# Nanobody variants against a nitroreductase domain-containing protein

Target, a nitroreductase domain-containing protein from Micromonosporaceae: MPAEDEYQGRYLAHQRRKAAVLAQILAERHSGRRFADRPVGDGDLEPLLDAAARAPSSCARRGVAARVVRGRDATALLGGLLVGGVGWIHRAPAVVLLVADPVAYKAGDEVRFMPYLDAGVMAQDLMLAAAAAGMASCFVNPAVREPNRDFFTARFCAGGLFCGAVAVGWPWEES

Starting nanobody, numbered sequentially along the chain: DVQLVESGGGLVQPGGSLRLSCAASESITHWFIAAWYRQGPGEQRELVAVITDGGSTDYADSVKGRFTISRDNAKNMVYLLMSNLRPEDTAVYYCNRMGLGPWGQGTQVTVSS

In silico complex, binder last:
């Protein structure tokens, strides 16, 4: 019995340390709209995309996909086409678009909002993973100006429903 | 507010060409994109061509290979070269930076068979 008590003590101490680290990440995460002139590579993105992919979804649909946008010309297009991110998103080194498969959500009025909720949970996991990696991030609302909507959907979403985005990059530092 | 003046439209036969011009009342050097839109009869305004400040271009599928957008930042001008025009290209054409007003008067392009 003493060995089991000692094991439980170490287990609880380990759980408290995990909770403390999570609390620190939650406290540190903030919306950053300025980014260093440092690229975001596949190795930087992989943990963030993995975190987003592990997010729970309504009825376990997993109907929202992450689509990565990188490169100055592509982010300039985002800056011109989106309502959100005007003035700053064109300078983001990477933008992760959250795009719902309409087939996964094709029931009645009550599911009309579900892709946006699922995307919101994904976005929060992504932003917490970014904070844990020392990266800055900012959520971008899913608004697209009407004249741009068909073009944006075809160019960036493969016809899917745009549910918002997360811009990510290395933090801007003055000096 | 910026003022935008579109010109160069007209009546043209199918297969014909037109070059549209857009004069902006402000420097367009800081426009990270410039774009052409069109609005057909009874339709909503839609983006057809876009050019970034780096010079990269993109087009709606309906006009790819037939339209060419360009910009001249020194003259505050945006252009749309339209070739192999079709009746479905009949519309009022507008330029804009973000797809949100103010809009110019536009220039009418009519392609009649």
């Amino acid at each position: 019995m003493p060995a089991e008590d000692e094991y439980q003590g170490r287990y609880l101490a380990h759980q408290r340390r995990k909770a403390a680290v999570l609390a620190q990440i939650l406290a540190e995460r903030h919306s950053g709209r300025r980014f260093a002139d440092r690229p975001v590579g596949d190795g930087d993105l992989e943990p963030l995309l993995d975190a987003a992919a592990r997010a729970p979804s309504s009825c376990a649909r997993r109907g929202v996909a992450a689509r990565v946008v990188r490169g100055r010309d592509a982010t300039a297009l985002l800056g011109g086409l989106l309502v959100g991110g005007v003035g700053w998103i064109h300078r983001a080194p990477a933008v992760v678009l959250l795009v719902a498969d309409p087939v996964a959500y094709k029931a009645g009025d009550e599911v009309r909002f579900m892709p946006y909720l699922d995307a919101g949970v994904m976005a929060q996991d992504l932003m917490l993973a970014a904070a844990a990696a020392g990266m800055a991030s900012c959520f971008v609302n899913p608004a697209v100006r009407e004249p741009n909507r068909d073009f944006f959907t075809a160019r960036f979403c493969a016809g899917g429903l745009f549910c918002g985005a997360v811009a990510v990059g290395w933090p801007w530092e003055e000096s | 507010d910026v003022q935008l003046v579109e010109s160069g439209g007209g009546l043209v036969q199918p297969g014909g060409s037109l070059r549209l011009s857009c004069a902006a009342s402000e420097s367009i050097t800081h426009w990270f994109i410039a774009a052409w839109y069109r609005q057909g009869p009874g339709e909503q305004r839609e983006l057809v061509a876009v050019i970034t400040d780096g010079g990269s271009t993109d087009y709606a599928d309906s006009v790819k290979g037939r339209f060419t957008i360009s910009r001249d930042n020194a003259k505050n001008m945006v252009y749309l070269l339209m070739s192999n025009l079709r009746p479905e290209d009949t519309a009022v054409y507008y330029c804009n930076r973000m797809g949100l007003g103010p809009w110019g008067q536009g220039t009418q392009v009519t392609v009649s068979s």

All structures and binding outcomes here come from prediction, and none has been measured.

## 1. D58W

D58W, in CDR2, is predicted to be strongly deleterious. In the starting design, the first reference, Asp58 rests against target Phe151 and forms a salt bridge with target Arg155. Tryptophan removes the charge and adds considerable bulk, and either could be responsible. The variant has no reliable pose, so its contacts cannot be read.

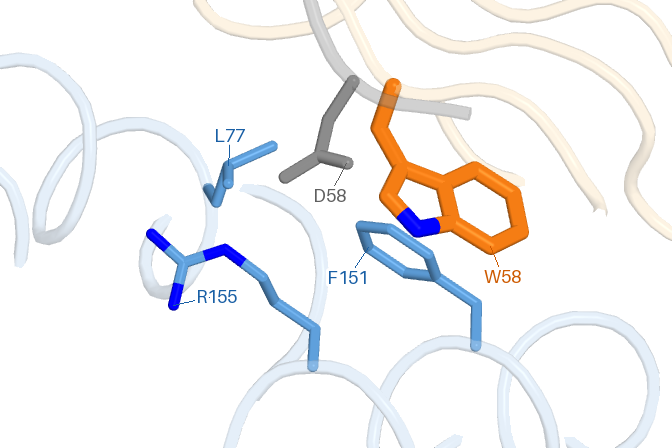
D58W near target Leu77, Phe151 and Arg155, with the old side chain gray, the new one orange and target residues blue. The close-ups each come from a single predicted structure, whose polar contacts are dashed; the text follows the consensus of the predictions, so the two can differ.

## 2. G54R, D58N, M98I, G99R

With G54R, D58N, M98I and G99R together, predicted binding is sharply reduced. No convincing complex emerges. Asn58 lacks the charge that paired with target Arg155, and Ile98 replaces a CDR3 methionine that lay against target Val86. Two arginines also replace glycines that only grazed the target. Their separate effects are unknown.

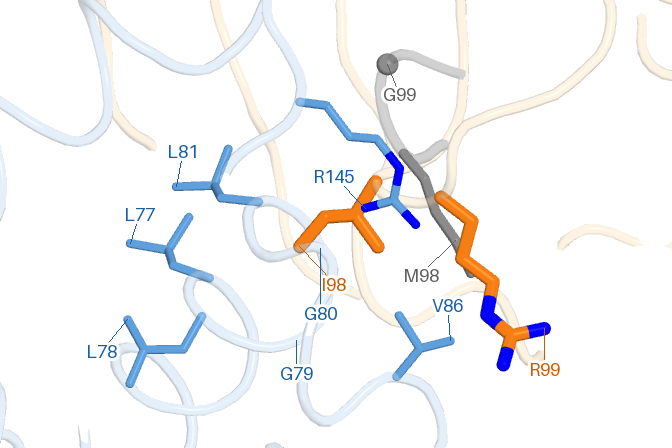
M98I and G99R overlaid on the reference pose, near target Gly80, Leu81, Val86 and Arg145.

## 3. D53S

Predicted binding is reduced by D53S. Asp53 in CDR2 forms a salt bridge with target Arg72, whereas the neutral serine makes no lasting contact. Farther away, binder Met98 loses its packing on target Val86 and its backbone hydrogen bond to target Arg145. The missing charge pair is the most direct explanation.

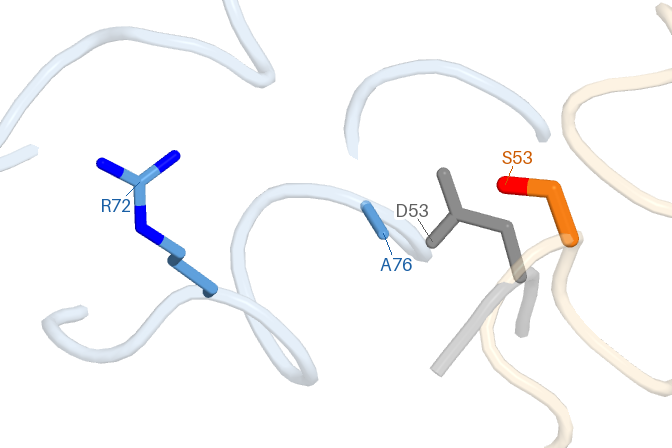
D53S beside target Arg72 and Ala76.

## 4. T52W, G54N, M98Y, G99Y

The combination of T52W, G54N, M98Y and G99Y is predicted to be highly deleterious. In the reference, Thr52 hydrogen-bonds to target Asp73 and packs against that residue, Ala76 and Leu77. Three new aromatic side chains across CDR2 and CDR3 might crowd the interface, but without a dependable pose this remains a guess.

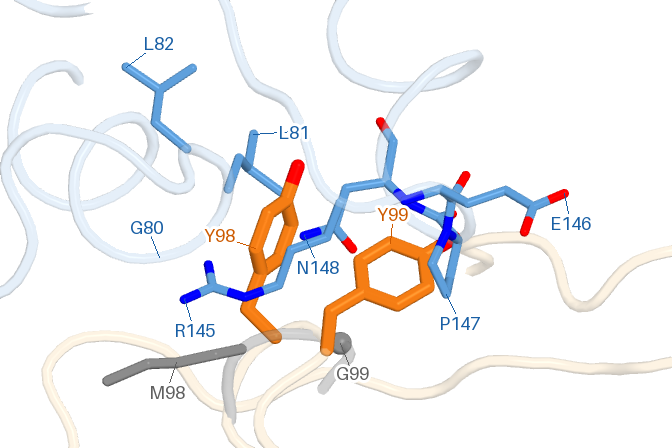
M98Y and G99Y superposed on the reference pose, near target Gly80, Leu81, Arg145 and Asn148.

## 5. I33V

I33V, in CDR1, greatly reduces predicted binding. Ile33 packs on target Leu77 and Gly80, while valine, one carbon shorter, reaches only Leu77. Binder Thr52 also loses its packing on target Ala76 and Leu77, and binder Met98 trades target Val86 for Gly80. Isoleucine's extra reach seems to help seat the neighboring loops against this helical surface.

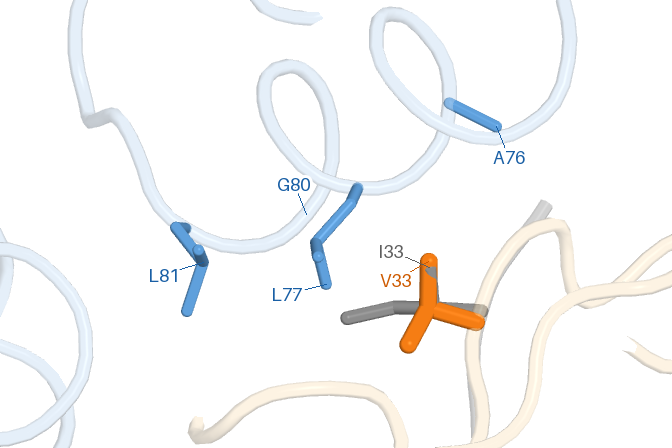
I33V with target Ala76, Leu77, Gly80 and Leu81.

## 6. G99N

G99N is predicted to be deleterious. Gly99 in CDR3 only brushes target Arg145, Pro147 and Asn148, and asparagine adds packing on target Val86. Binder Met98, however, moves from Val86 to target Gly80 and Leu81 and loses its backbone hydrogen bond to Arg145. Binder Thr52 loses target Ala76. The new contacts apparently do not repay these losses.

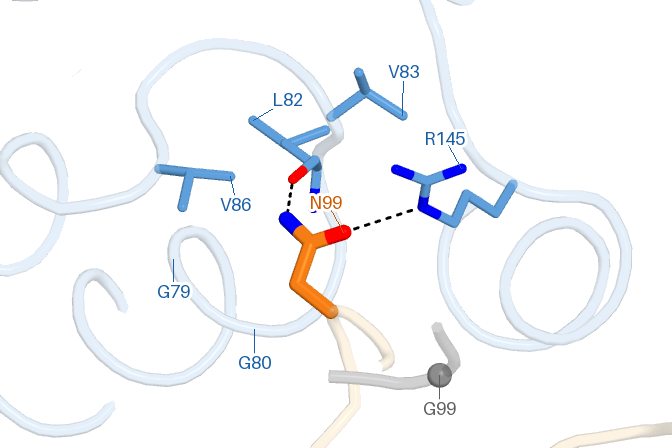
G99N near target Gly80, Val86 and Arg145, with the old binder laid onto the new pose.

## 7. F32M, T52Y, G99Y, L100P

With F32M, T52Y, G99Y and L100P, predicted binding is improved. This variant becomes the reference.

Tyr99 lies against target Gly79 and Gly80, whose lack of side chains can let a ring approach the helix backbone. Phe32 previously covered those glycines, along with target Ala76 and His90, and Met32 keeps only His90. Tyr52 packs on target Asp73 and Leu77 without threonine's hydrogen bond, and Pro100 retains leucine's contact with target Arg145.

Elsewhere, binder Met98 gains target Gly80 and Leu81, binder Ile33 loses Gly80, and binder Ser56 loses its hold on Asp73. CDR3 seems to take over the glycine patch from CDR1, though no single mutation can be credited.

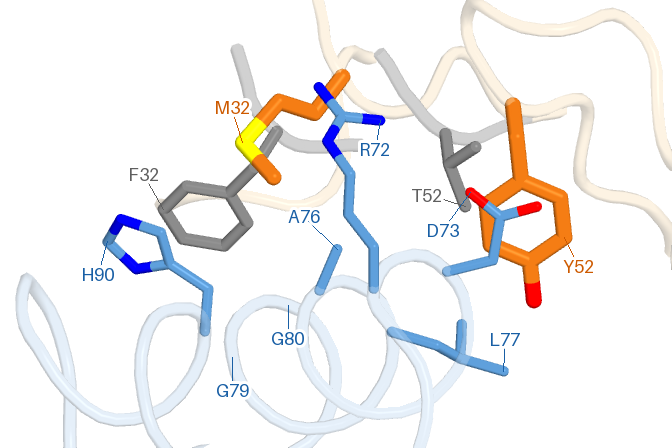
F32M and T52Y near target Asp73, Ala76, Leu77, Gly79, Gly80 and His90.

## 8. D53E

D53E is predicted to be neutral. Glutamate preserves the salt bridge with target Arg72, and the close approach between Asp53 and the like-charged target Asp73 disappears, with no evident benefit. Alongside D53S, this suggests that the negative charge matters more than side-chain length. The reference keeps Asp53.

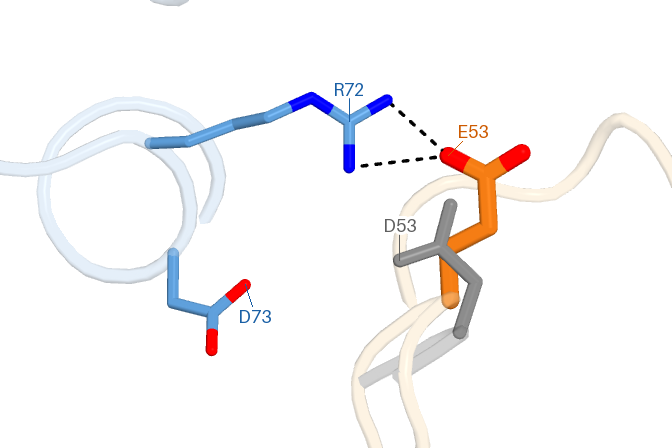
D53E beside target Arg72 and Asp73.

## 9. Y52N

Y52N on its own is predicted to be severely deleterious. Tyr52 packs against target Asp73 and Leu77, and the asparagine variant cannot be placed with confidence. A small polar amide probably offers too little nonpolar surface to replace the ring on this helix.

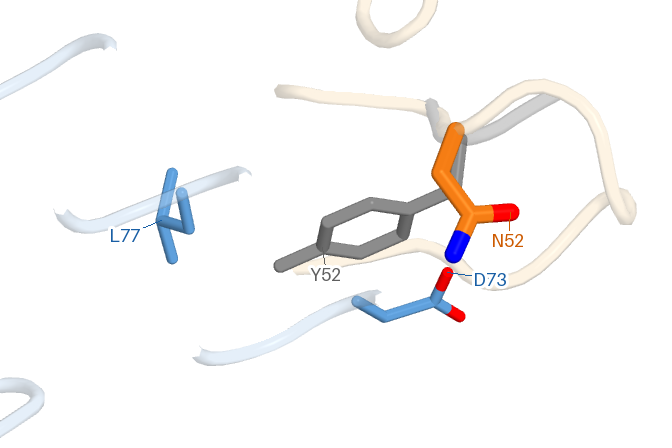
Y52N laid onto the reference pose, beside target Asp73 and Leu77.

## 10. I33L, D58I, Y59F, P100Q

Predicted binding is much reduced when I33L, D58I, Y59F and P100Q are combined. Ile58 cannot form the salt bridge with target Arg155, and Leu33 reshapes a side chain that packed on target Ala76 and Leu77. Both positions have already proved sensitive. Tyr59 only skimmed target Phe151, while Pro100 rested on target Arg145. No trustworthy pose is available to narrow down the cause.

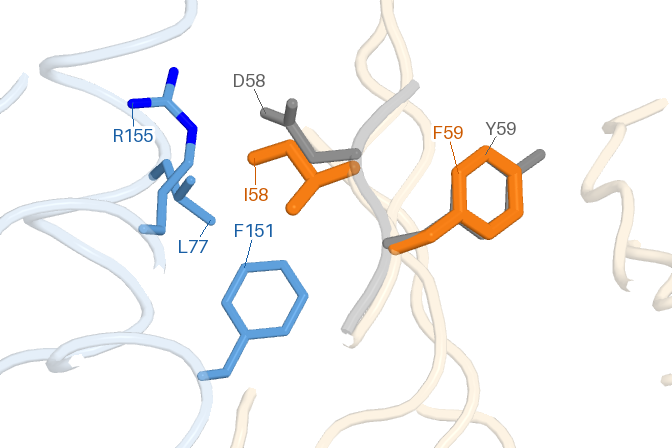
D58I and Y59F overlaid on the reference pose, near target Leu77, Phe151 and Arg155.

## 11. Y52S, D53G, D58A, Y99A

Together, Y52S, D53G, D58A and Y99A are predicted to be strongly deleterious. All four shorten interface side chains. Gly53 and Ala58 give up the salt bridges with target Arg72 and Arg155, and Ala99 leaves the target glycines that tyrosine covered. Ser52 and binder Ser56 each gain a hydrogen bond to target Asp73, but these appear to be poor compensation for the lost charges and packing.

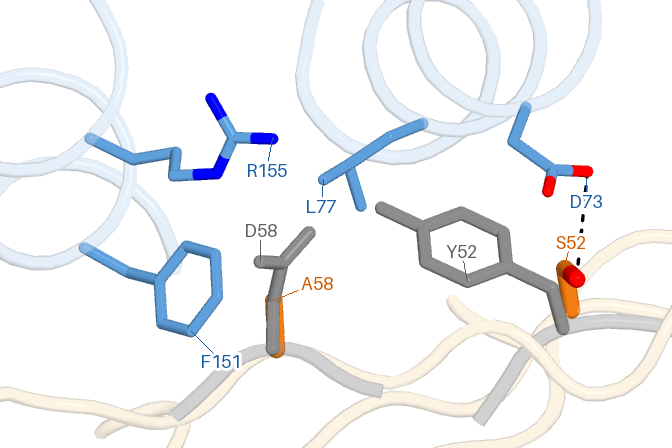
D58A and Y52S with target Asp73, Leu77, Phe151 and Arg155.

## 12. Y52N, S56T, Y59L, P100E

For Y52N, S56T, Y59L and P100E, predicted binding is again greatly reduced. The pose moves, and Asn52 and Thr56 both hydrogen-bond to target Asp73. Tyrosine's packing is gone, binder Ile33 loses target Ala76, and Leu59 remains marginal. Glu100 makes no stable contact, although its charge might seem suited to target Arg145. Y52N was already damaging alone, so the other mutations need not be at fault.

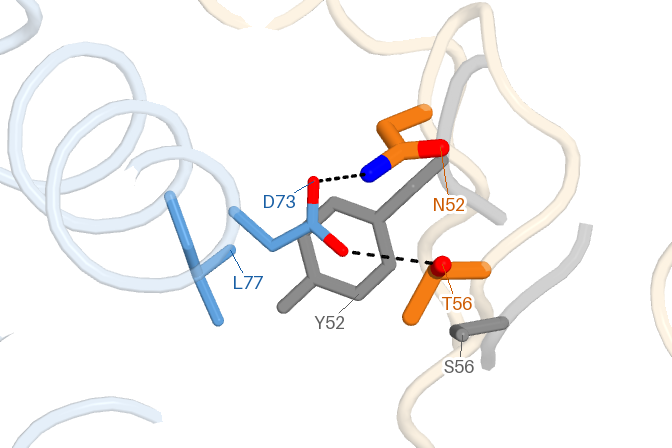
Y52N and S56T beside target Asp73 and Leu77.

## 13. Y52L

Y52L is predicted to be beneficial, and the variant becomes the reference. Leucine keeps the packing on target Asp73 but gives up Leu77. Binder Ser56 recovers its hydrogen bond to Asp73, and binder Asp53 no longer sits close to that like charge. In the framework, Leu47 gains packing on target Asn148, while binder Ile33 loses target Ala76. Leucine may supply nonpolar contact while leaving Ser56 more room than tyrosine does.

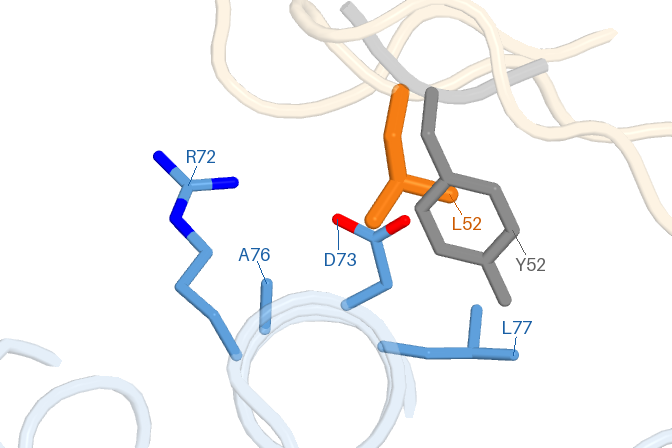
Y52L with target Arg72, Asp73, Ala76 and Leu77.

## 14. Y59N

Predicted binding is essentially unchanged by Y59N. Tyrosine and asparagine at this CDR2 position both make only glancing contact with target Phe151, so the ring probably contributes little. The reference retains Tyr59.

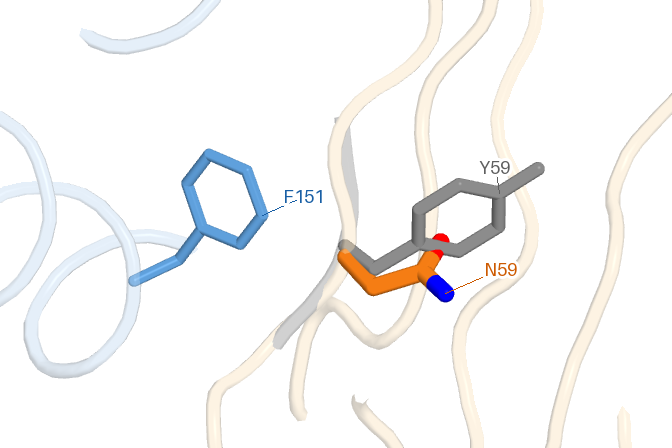
Y59N beside target Phe151.

## 15. D53S, D58Y, M98T, P100V

The set D53S, D58Y, M98T and P100V is predicted to be highly deleterious. Ser53 loses target Arg72, and Tyr58 packs on target Leu77 and Arg155 in place of aspartate's salt bridge and Phe151 contact. Thr98 exchanges packing on target Gly80 and Leu81 for a hydrogen bond to the Gly80 backbone. Val100 loses target Arg145, while binder Ile33 regains Gly80. Removing both salt bridges is a plausible cause, although the CDR3 mutations may contribute.

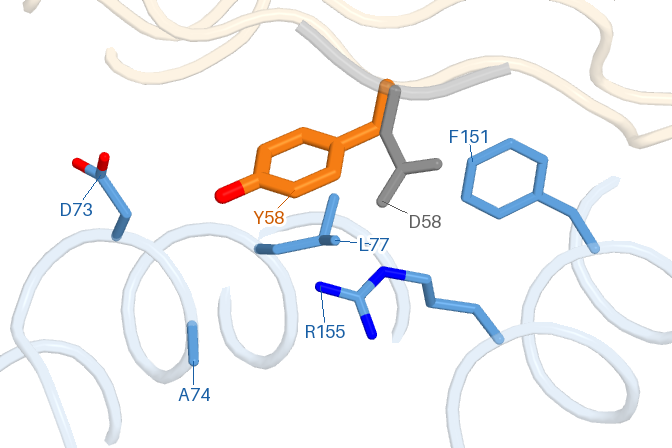
D58Y near target Asp73, Leu77, Phe151 and Arg155.

## 16. V50N, L52F, D53L, Y59F

V50N, L52F, D53L and Y59F leave predicted binding markedly reduced. The variant has no credible pose. Asn50 puts a polar group where valine packed on the hydrophobic target residues Leu77 and Phe151, and Leu53 cannot pair with target Arg72. Either could be costly, and the effects of the two phenylalanines cannot be separated from theirs.

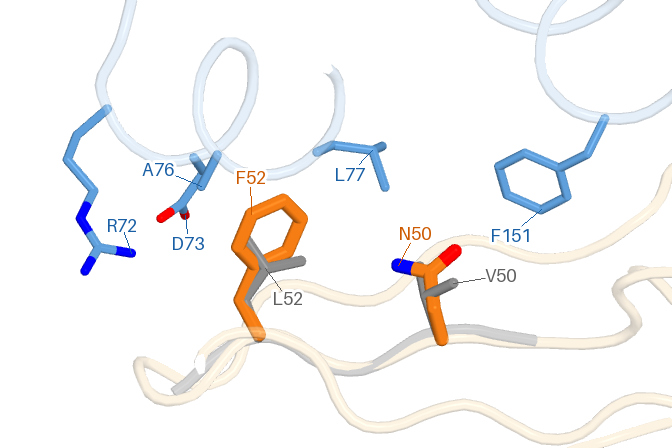
L52F and V50N superposed on the reference pose, near target Arg72, Asp73, Leu77 and Phe151.

## The final design

Variant 13 is the best overall, with a confidently modelled interface and better predicted binding than the start. It carries F32M, T52L, G99Y and L100P.

Final sequence: DVQLVESGGGLVQPGGSLRLSCAASESITHWMIAAWYRQGPGEQRELVAVILDGGSTDYADSVKGRFTISRDNAKNMVYLLMSNLRPEDTAVYYCNRMYPGPWGQGTQVTVSS

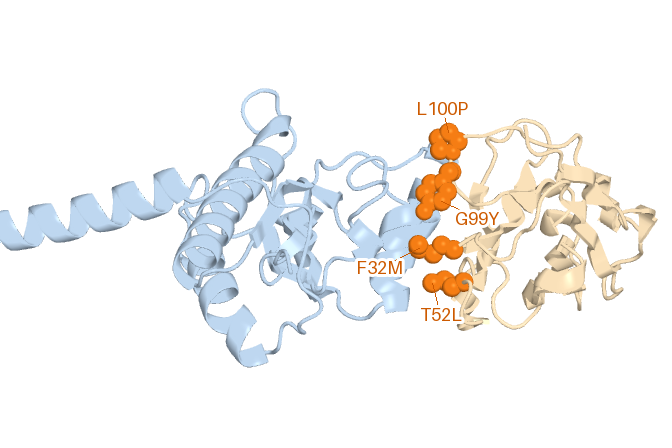
The final complex, with the target pale blue, the binder pale orange and side chains that differ from the start as orange spheres.

## What the target wants

The predictions favor acidic binder residues facing target Arg72 and Arg155. Aspartate or glutamate serves at position 53. Every variant that replaces Asp58 fares much worse, though only tryptophan is tested alone.

Between these charges, they favor nonpolar packing: Ile33 on target Leu77, Val50 on target Leu77 and Phe151, and Leu52 against target Asp73, which also accepts a hydrogen bond from binder Ser56. In CDR3, Met98 and Tyr99 cover the target's Gly79 to Leu81 stretch and Pro100 meets target Arg145. In CDR1, Met32 rests on target Ala76 and His90. The gain from Met32, Tyr99 and Pro100 is seen only in combination.

The binder's framework also carries the modelled interface, through Tyr37, Gln44 and Leu47 against target Glu146 to Asn148, although these positions are never varied. Position 59 appears tolerant.

The predictions argue against neutralizing either acidic anchor, shortening Ile33, placing asparagine at 52 or 99, or trading packing for extra hydrogen bonds to target Asp73.